One arginine stands apart in this site on the twitching motility protein PilT from Actinomycetota. It sits on a strand, while most of the site is helical, a mix of small hydrophobic side chains and charged ones.

The target sequence: MRHLVLDNEAVRALLSTRSSDRKRAVVVEAIAAANGRRVVPTAVRGEAGWRRTDPKSANANRLVAVDDELDRVGADRVVQLRSAVRAASVVDASIALAAERVGAGDDVVEVLTSDAVDLQALAAHARVRVDVVVL

The starting minibinder, 69 residues long: MSRRERLRELLERIYEAARREGMPGIEEKARRYLESGDEEFVRENAFYLLMAAEVVGVDAEELERALRQ

The two are predicted to dock like this:
């Protein structure tokens, strides 16, 4: 299966109403190609300003309806990931955590980002295969 | 031409454009409608298909009108 986890730039592109945004085209294709789960970490929604109760978000909510919440156990995993990748932010580590939770077995989890360096390093420490795709 | 025929014509354009542009996800979604004629699938994915039309250069307003009827 191929799953999708959204980062901040993917969320901004998905919420954009501008029709010619190349980043939005990549996100739309990734959503179509995902035959597994599509999730957004709650920290990503917070940083990107995605309020699910906003009427303007209704369509994005339908495309990616599932949050990955950072809980108490997840926070400990974020600490471990950031110890392994010291430059990584909490948001980046929560994206890697979301990938670990949504992926299983031989599944692939795709993450779309504008800056792949920290996420690629985190992917090397993830318990699941993570494909990092640059927007 | 009927709404159904117009919708199918627009989806065919999306399918062909997605193939030319190398967008296999968009291509697959359009293909599923064209092979099945499943209007419920199209309506459930209406916003997605409008975004896909914009991406591949098919008239999204025309598609929106066809979806509304």
């Amino acid at each position: 299966m191929r799953h999708l986890v959204l980062d901040n730039e993917a969320v901004r592109a998905l919420l954009s109403t501008r029709s010619s945004d190349r980043k939005r085209a990549v996100v739309v294709e990734a959503i179509a190609a995902a035959n597994g789960r599509r999730v957004v970490p709650t920290a990503v929604r917070g940083e990107a300003g995605w309020r699910r109760t906003d009427p303007k978000s209704a369509n994005a909510n339908r495309l990616v309806a599932v949050d990955d919440e950072l809980d108490r156990v997840g926070a400990d995993r974020v600490v471990q990931l950031r110890s392994a990748v010291r430059a990584a932010s909490v948001v980046d580590a929560s994206i890697a955590l979301a990938a670990e939770r949504v992926g299983a077995g031989d599944d692939v989890v795709e993450v779309l980002t504008s800056d792949a360096v920290d996420l690629q390093a985190l992917a090397a420490h993830a318990r699941v295969r993570v494909d990092v795709v640059v927007l | 031409m009927s709404r159904r025929e117009r919708l199918r014509e627009l989806l065919e354009r999306i399918y062909e454009a997605a193939r030319r542009e190398g967008m296999p996800g968009i291509e697959e979604k359009a293909r599923r409608y064209l092979e099945s004629g499943d209007e419920e699938f199209v309506r459930e994915n209406a916003f997605y298909l409008l975004m896909a039309a914009e991406v591949v250069g098919v008239d999204a307003e025309e598609l929106e009108r066809a979806l509304r009827q």

Every structure and every effect on binding described here is computed, not measured. Each candidate makes substitutions in the binder and is compared with the running best. At first that is the starting design, which has no reliable placement on the target.

What does Met23→Asn do in the loop before the binder's second helix? Result: predicted affinity decreases. Neither version docks convincingly, so no contacts can explain the drop.

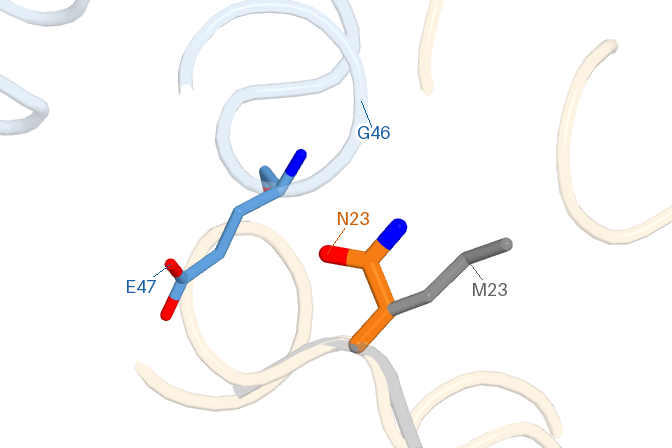
Met23→Asn near target Gly46 and Glu47, with the designs superimposed; close-ups show old side chains in gray, new ones in orange and target residues in blue. Throughout, dashed lines are the polar contacts of just the one model drawn; a bond that most other predictions lack is treated as absent in the text.

How about Met23→Lys, with Pro24→Gly in the second helix and Phe47→Tyr in the third? Result: the combination is predicted to be damaging. The binder's position stays uncertain, and the cause is unclear.

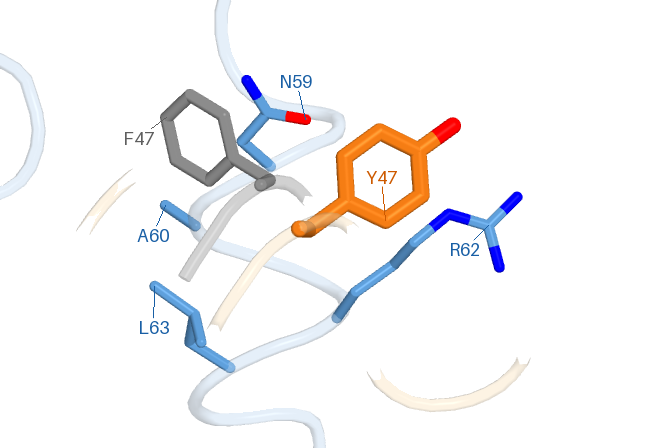
Phe47→Tyr beside target Asn59, Ala60, Arg62 and Leu63.

What happens with Met51→Leu, in the third helix? Result: the substitution is predicted to be tolerated. One hydrophobic side chain replaces another in a binder that still has no settled position, and the starting design stays.

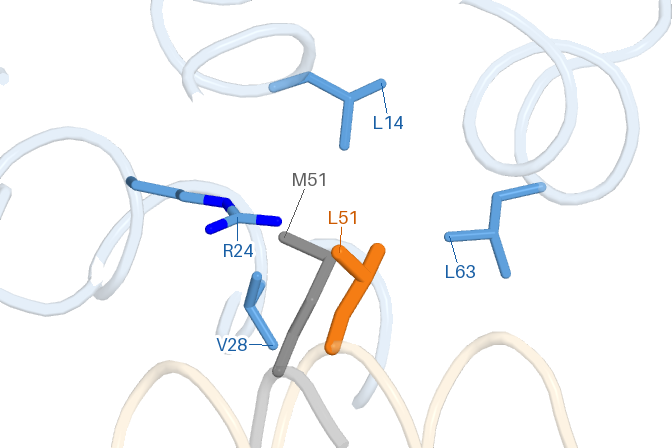
Met51→Leu with target Leu14, Arg24, Val28 and Leu63.

What comes of Ile26→Glu and Lys29→Leu in the second helix, plus Glu44→Met in the third? Result: predicted affinity falls. Charged and hydrophobic residues are redistributed, but without a trustworthy complex there is no telling which change matters.

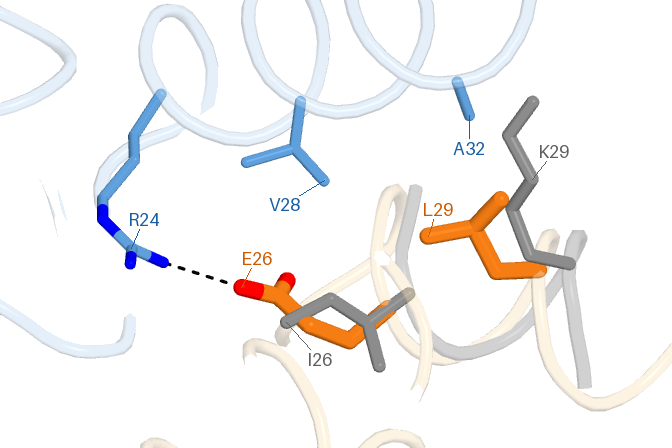
Ile26→Glu and Lys29→Leu near target Arg24, Val28 and Ala32, with the designs superimposed.

How do Gly25→Leu, Arg43→Lys and Glu54→Phe fare? Result: predicted affinity is about the same. The added hydrophobic bulk yields no dependable interface, and the starting design remains the running best.

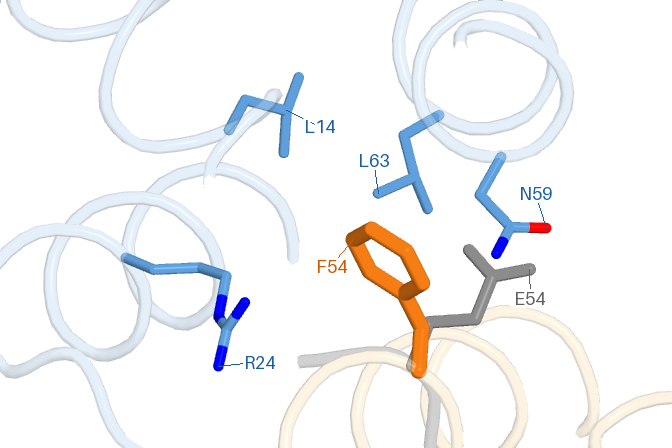
Glu54→Phe near target Leu14, Arg24, Asn59 and Leu63, with the designs superimposed.

What does Tyr48→Glu do in the third helix? Result: predicted affinity increases greatly. With tyrosine the binder has no clear placement; with glutamate it docks. Glu48 forms a salt bridge with the target's strand arginine, Arg38, and rests against target Ile31. Pairing opposite charges probably fixes the binder's orientation in a way the neutral ring cannot. This single substitution is carried forward.

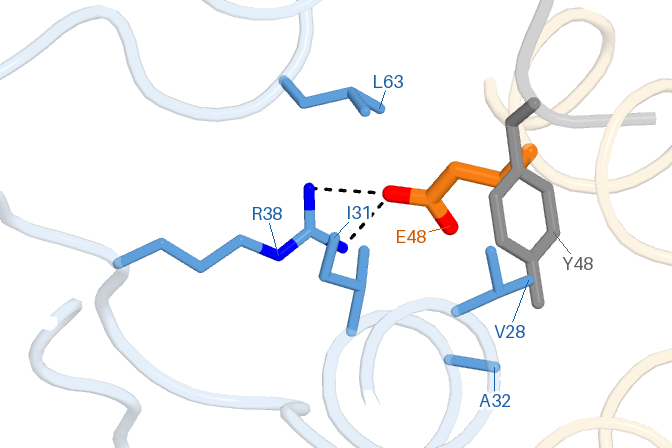
Tyr48→Glu with target Val28, Ile31, Ala32, Arg38 and Leu63.

What does Met51→Leu do in this docked binder? Result: it is again predicted to be tolerated. Both side chains nestle against target Val28 and Leu63, a hydrophobic patch that seems to accept either. The running best keeps methionine.

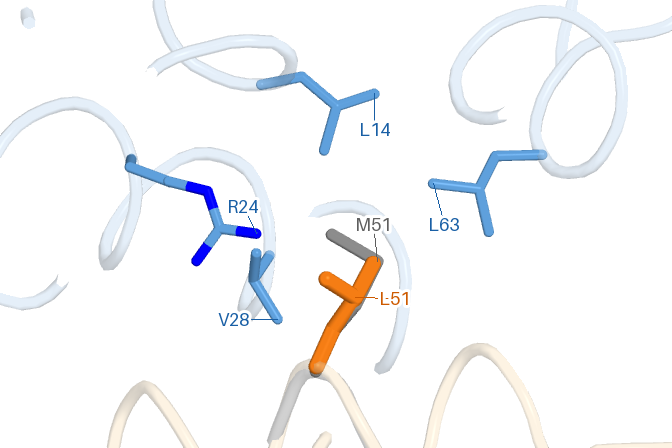
Met51→Leu among target Leu14, Arg24, Val28 and Leu63.

What about Met23→Tyr, Ile26→His and Glu54→Trp? Result: the set is predicted to be severely damaging. In the running best, Met23 and Ile26 lie against target Glu29, which also hydrogen-bonds to the backbone of Ile26, while Glu54 grazes target Arg24. With the three rings in place, the binder no longer docks reliably. Crowding is a possible cause.

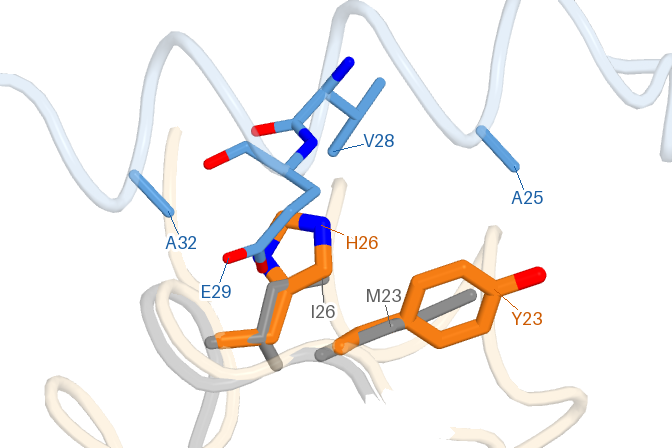
Ile26→His and Met23→Tyr near target Ala25, Val28, Glu29 and Ala32, with the designs superimposed.

How do the same positions respond to Met23→Phe, Ile26→Val and Glu54→Arg? Result: predicted affinity decreases sharply. Phe23 still meets target Glu29, and Val26 keeps the backbone hydrogen bond but loses the packing that isoleucine supplied. Binder Met51 also parts from target Leu63. Arg54 finds no lasting partner, perhaps because target Arg24 repels it, though the loss cannot be assigned to one substitution.

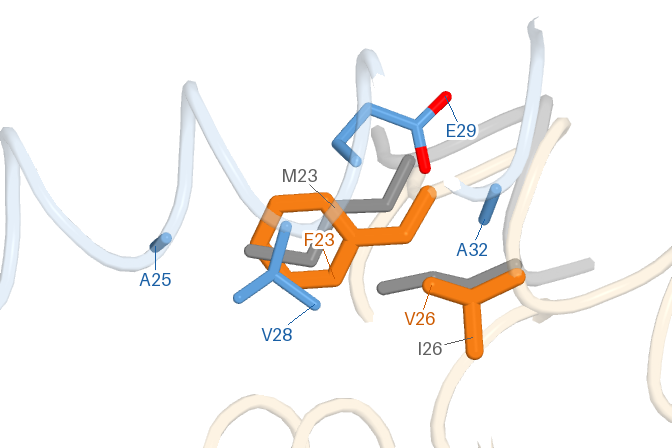
Ile26→Val and Met23→Phe with target Ala25, Val28, Glu29 and Ala32.

What is the effect of Leu50→Val, in the third helix? Result: predicted affinity hardly moves. Neither residue is in steady touch with the target. Binder Glu48 loses its contact with target Ile31 at no evident cost, and leucine stays.

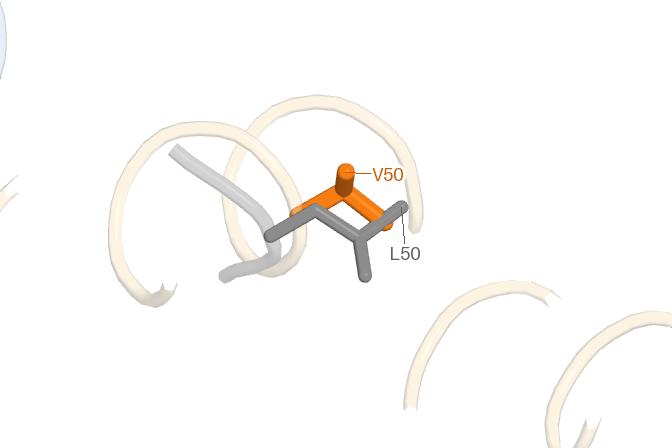
Leu50→Val, with no target residue near enough to draw.

What happens when Gly25→Ala, Phe47→Ser and Met51→Leu come together? Result: the trio is predicted to be advantageous. Binder Ala25 keeps glycine's backbone hydrogen bond to target Glu29, and its methyl group now reaches target Ala32 and Ala33. Where Phe47 covered target Asn59, Arg62 and Leu63, serine touches only Leu63. Leu51 adds target Asn59 to its contacts with Val28 and Leu63.

The surroundings shift too. Binder Met23 gains target Ala25 and Val28, and binder Pro24 meets Glu29, while binder Ile26, Glu48 and Val55 each give up some packing. A smaller residue at 47 may let the helices settle differently, but no candidate isolates that effect, and Met51→Leu made little difference alone. All three substitutions enter the running best.

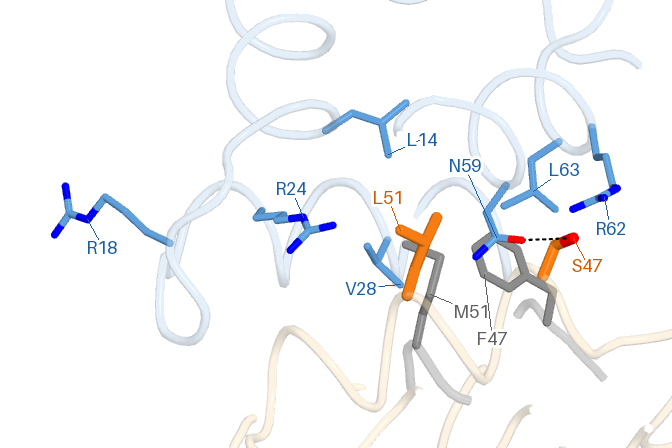
Met51→Leu and Phe47→Ser with target residues including Val28, Asn59, Arg62 and Leu63.

What follows from Met23→Pro, Ser47→Glu and Val55→Ile? Result: predicted affinity drops steeply. All three original residues touch the target: Met23 at Ala25, Val28 and Glu29, Ser47 at Leu63, and Val55 at Arg24 and Ala25. The candidate has no dependable docked position. A stiffened loop, a charge beside Leu63 or extra bulk at 55 could each contribute.

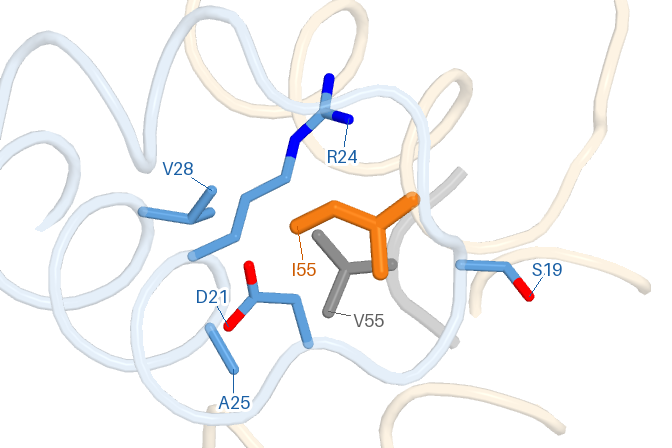
Val55→Ile with target Ser19, Asp21, Arg24, Ala25 and Val28.

And Met23→Phe with Leu50→Met and Glu54→Thr? Result: these are predicted to be highly damaging. Phe23 trades target Val28 for Arg22, and Met50 loses the contact that Leu50 now makes with target Asn59. Binder Ile26 shifts from target Ala32 to Glu29. In the running best Glu54 has come to form a salt bridge with target Arg24; threonine offers only an uncharged hydrogen bond, plausibly a weaker hold.

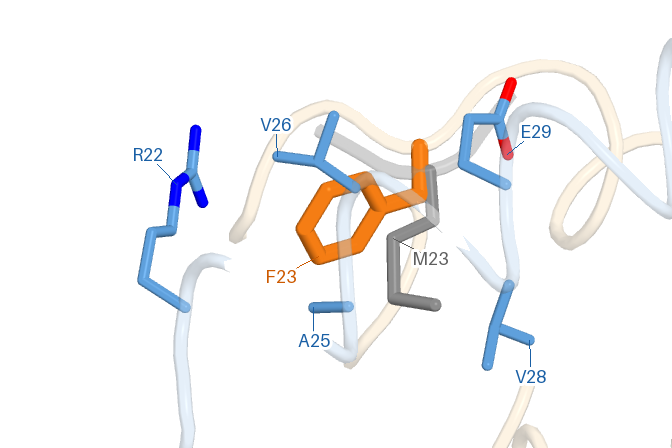
Met23→Phe with target Arg22, Ala25, Val26, Val28 and Glu29.

What do Met23→Ile, Leu51→Ile and Glu54→Ala bring? Result: a large decrease in predicted affinity. The binder's placement becomes uncertain. Alanine cannot pair with target Arg24, and isoleucine, which branches next to the backbone, may fit poorly where Leu51 met target Val28, Asn59 and Leu63, or where Met23 lay. These effects cannot be separated.

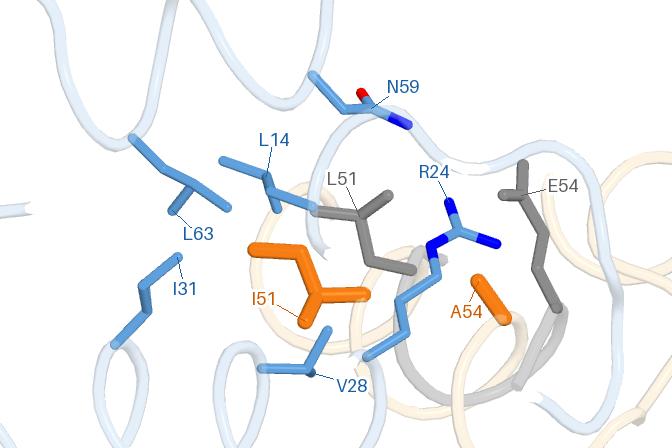
Leu51→Ile and Glu54→Ala near target Arg24, Val28, Asn59 and Leu63, with the designs superimposed.

How does the third helix take Glu48→Trp, Ala52→Trp and Val56→Thr? Result: the combination is predicted to be very damaging. Trp48 spreads over target Ile31, Ala32, Arg38 and Leu63, but the salt bridge is gone. Trp52 only skims the target, and Thr56 loses valine's faint touch on target Ser19. Binder Val55 gains target Val28, while Met23 loses its packing. As with the original tyrosine, an aromatic ring at 48 appears to be a poor substitute for a negative charge.

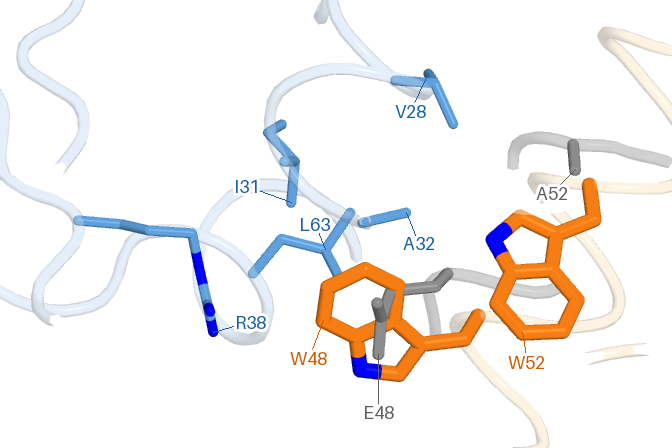
Glu48→Trp and Ala52→Trp with target Val28, Ile31, Ala32, Arg38 and Leu63.

What about Glu9→Ala in the first helix, with Met23→Leu and Leu49→Phe? Result: predicted affinity increases. Positions 9 and 49 make no steady target contact before or after, and Leu23 keeps target Ala25 and Glu29 while releasing Val28. Elsewhere, binder Ser47 gains target Arg62, Val55 gains Val28, and Ile26 trades Ala32 for Glu29. The benefit may be an indirect adjustment of the fit, but the contacts do not identify its source. All three are carried forward.

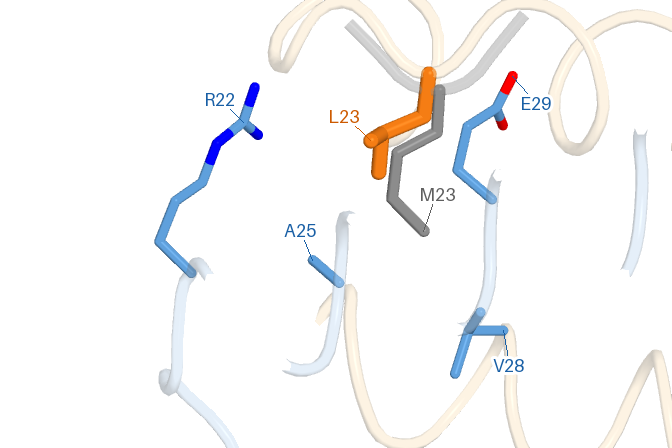
Met23→Leu with target Arg22, Ala25, Val28 and Glu29.

How do Leu23→Gln, Ser47→Thr and Glu54→Val fare? Result: predicted affinity decreases drastically, and the binder cannot be placed with confidence. Glutamine makes the loop contact polar, and valine removes the charge facing target Arg24. Ser47 now hydrogen-bonds to target Asn59 and sits against Arg62 and Leu63, where threonine's extra methyl group might be awkward.

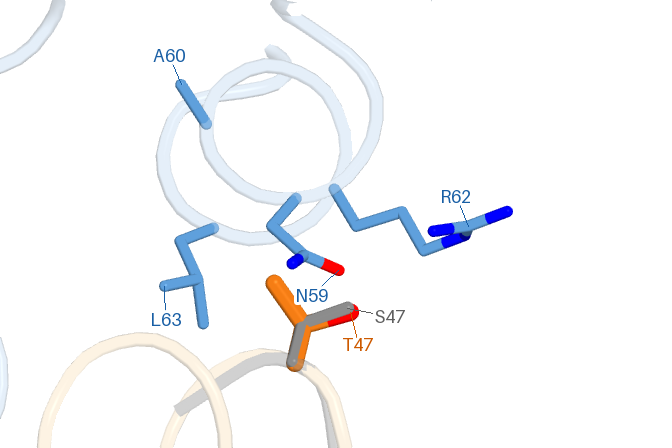
Ser47→Thr near target Asn59, Ala60, Arg62 and Leu63, with the designs superimposed.

What do Glu21→Asp, Pro24→Phe and Glu54→Leu do? Result: they are predicted to be strongly damaging. At the end of the first helix, Asp21 loses the backbone hydrogen bond that Glu21 makes with target Arg22. Phe24 exchanges proline's packing against target Glu29 for a backbone hydrogen bond. Leu54 merely brushes target Ser19 and Arg24, so the missing salt bridge is again a suspect.

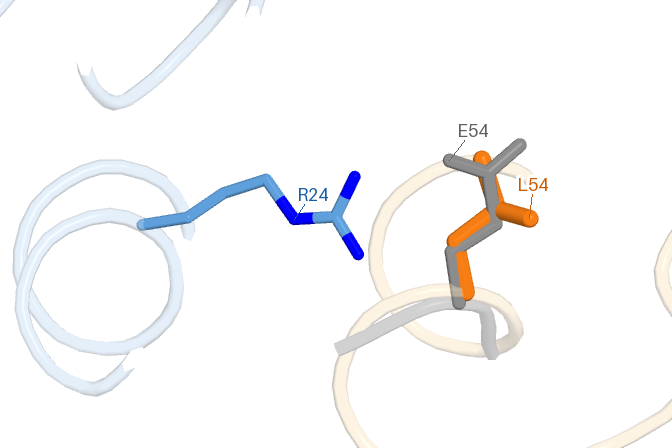
Glu54→Leu beside target Arg24.

The best design overall carries Glu9→Ala, Met23→Leu, Gly25→Ala, Phe47→Ser, Tyr48→Glu, Leu49→Phe and Met51→Leu. Its interface is modelled with confidence, and its predicted affinity is far above that of the starting design.

Its sequence: MSRRERLRALLERIYEAARREGLPAIEEKARRYLESGDEEFVRENASEFLLAAEVVGVDAEELERALRQ

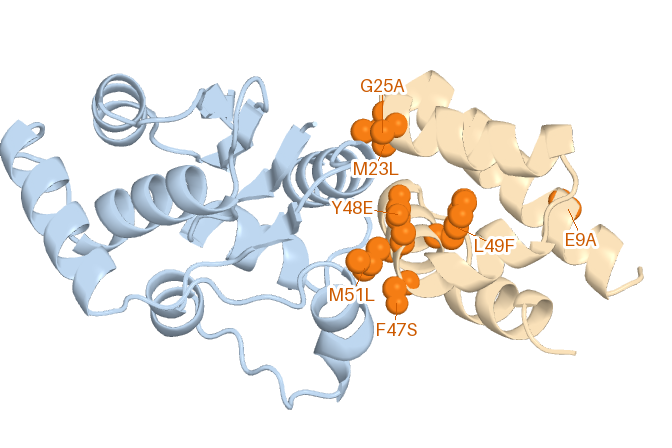
The final complex, with the target in pale blue, the binder in pale orange and side chains that differ from the start as orange spheres.

For this target, the predictions favor a hydrophobic center flanked by glutamates that meet arginines. Binder Glu48, paired with target Arg38, has the clearest support, since it produces a large predicted gain on its own. Binder Glu54 pairs with target Arg24. Every docked design that gives it up fares far worse in the predictions, although always with other substitutions alongside.

Between those charges, the predictions favor leucine or methionine at binder position 51, against target Val28 and Leu63, with Leu50 and Val55 packing nearby. Small residues appear to suit positions 25 and 47, with alanine facing target Ala32 and Ala33, and serine bonding to target Asn59. Leucine or methionine at binder position 23, along with Pro24 and Ile26, fits around target Glu29, which also accepts hydrogen bonds from the binder's backbone.

The predictions argue against losing either glutamate and, less firmly because most were tried in combination, against aromatic, polar, proline or isoleucine replacements at binder position 23. Around these arginines, a matching charge seems to count for more than a large side chain.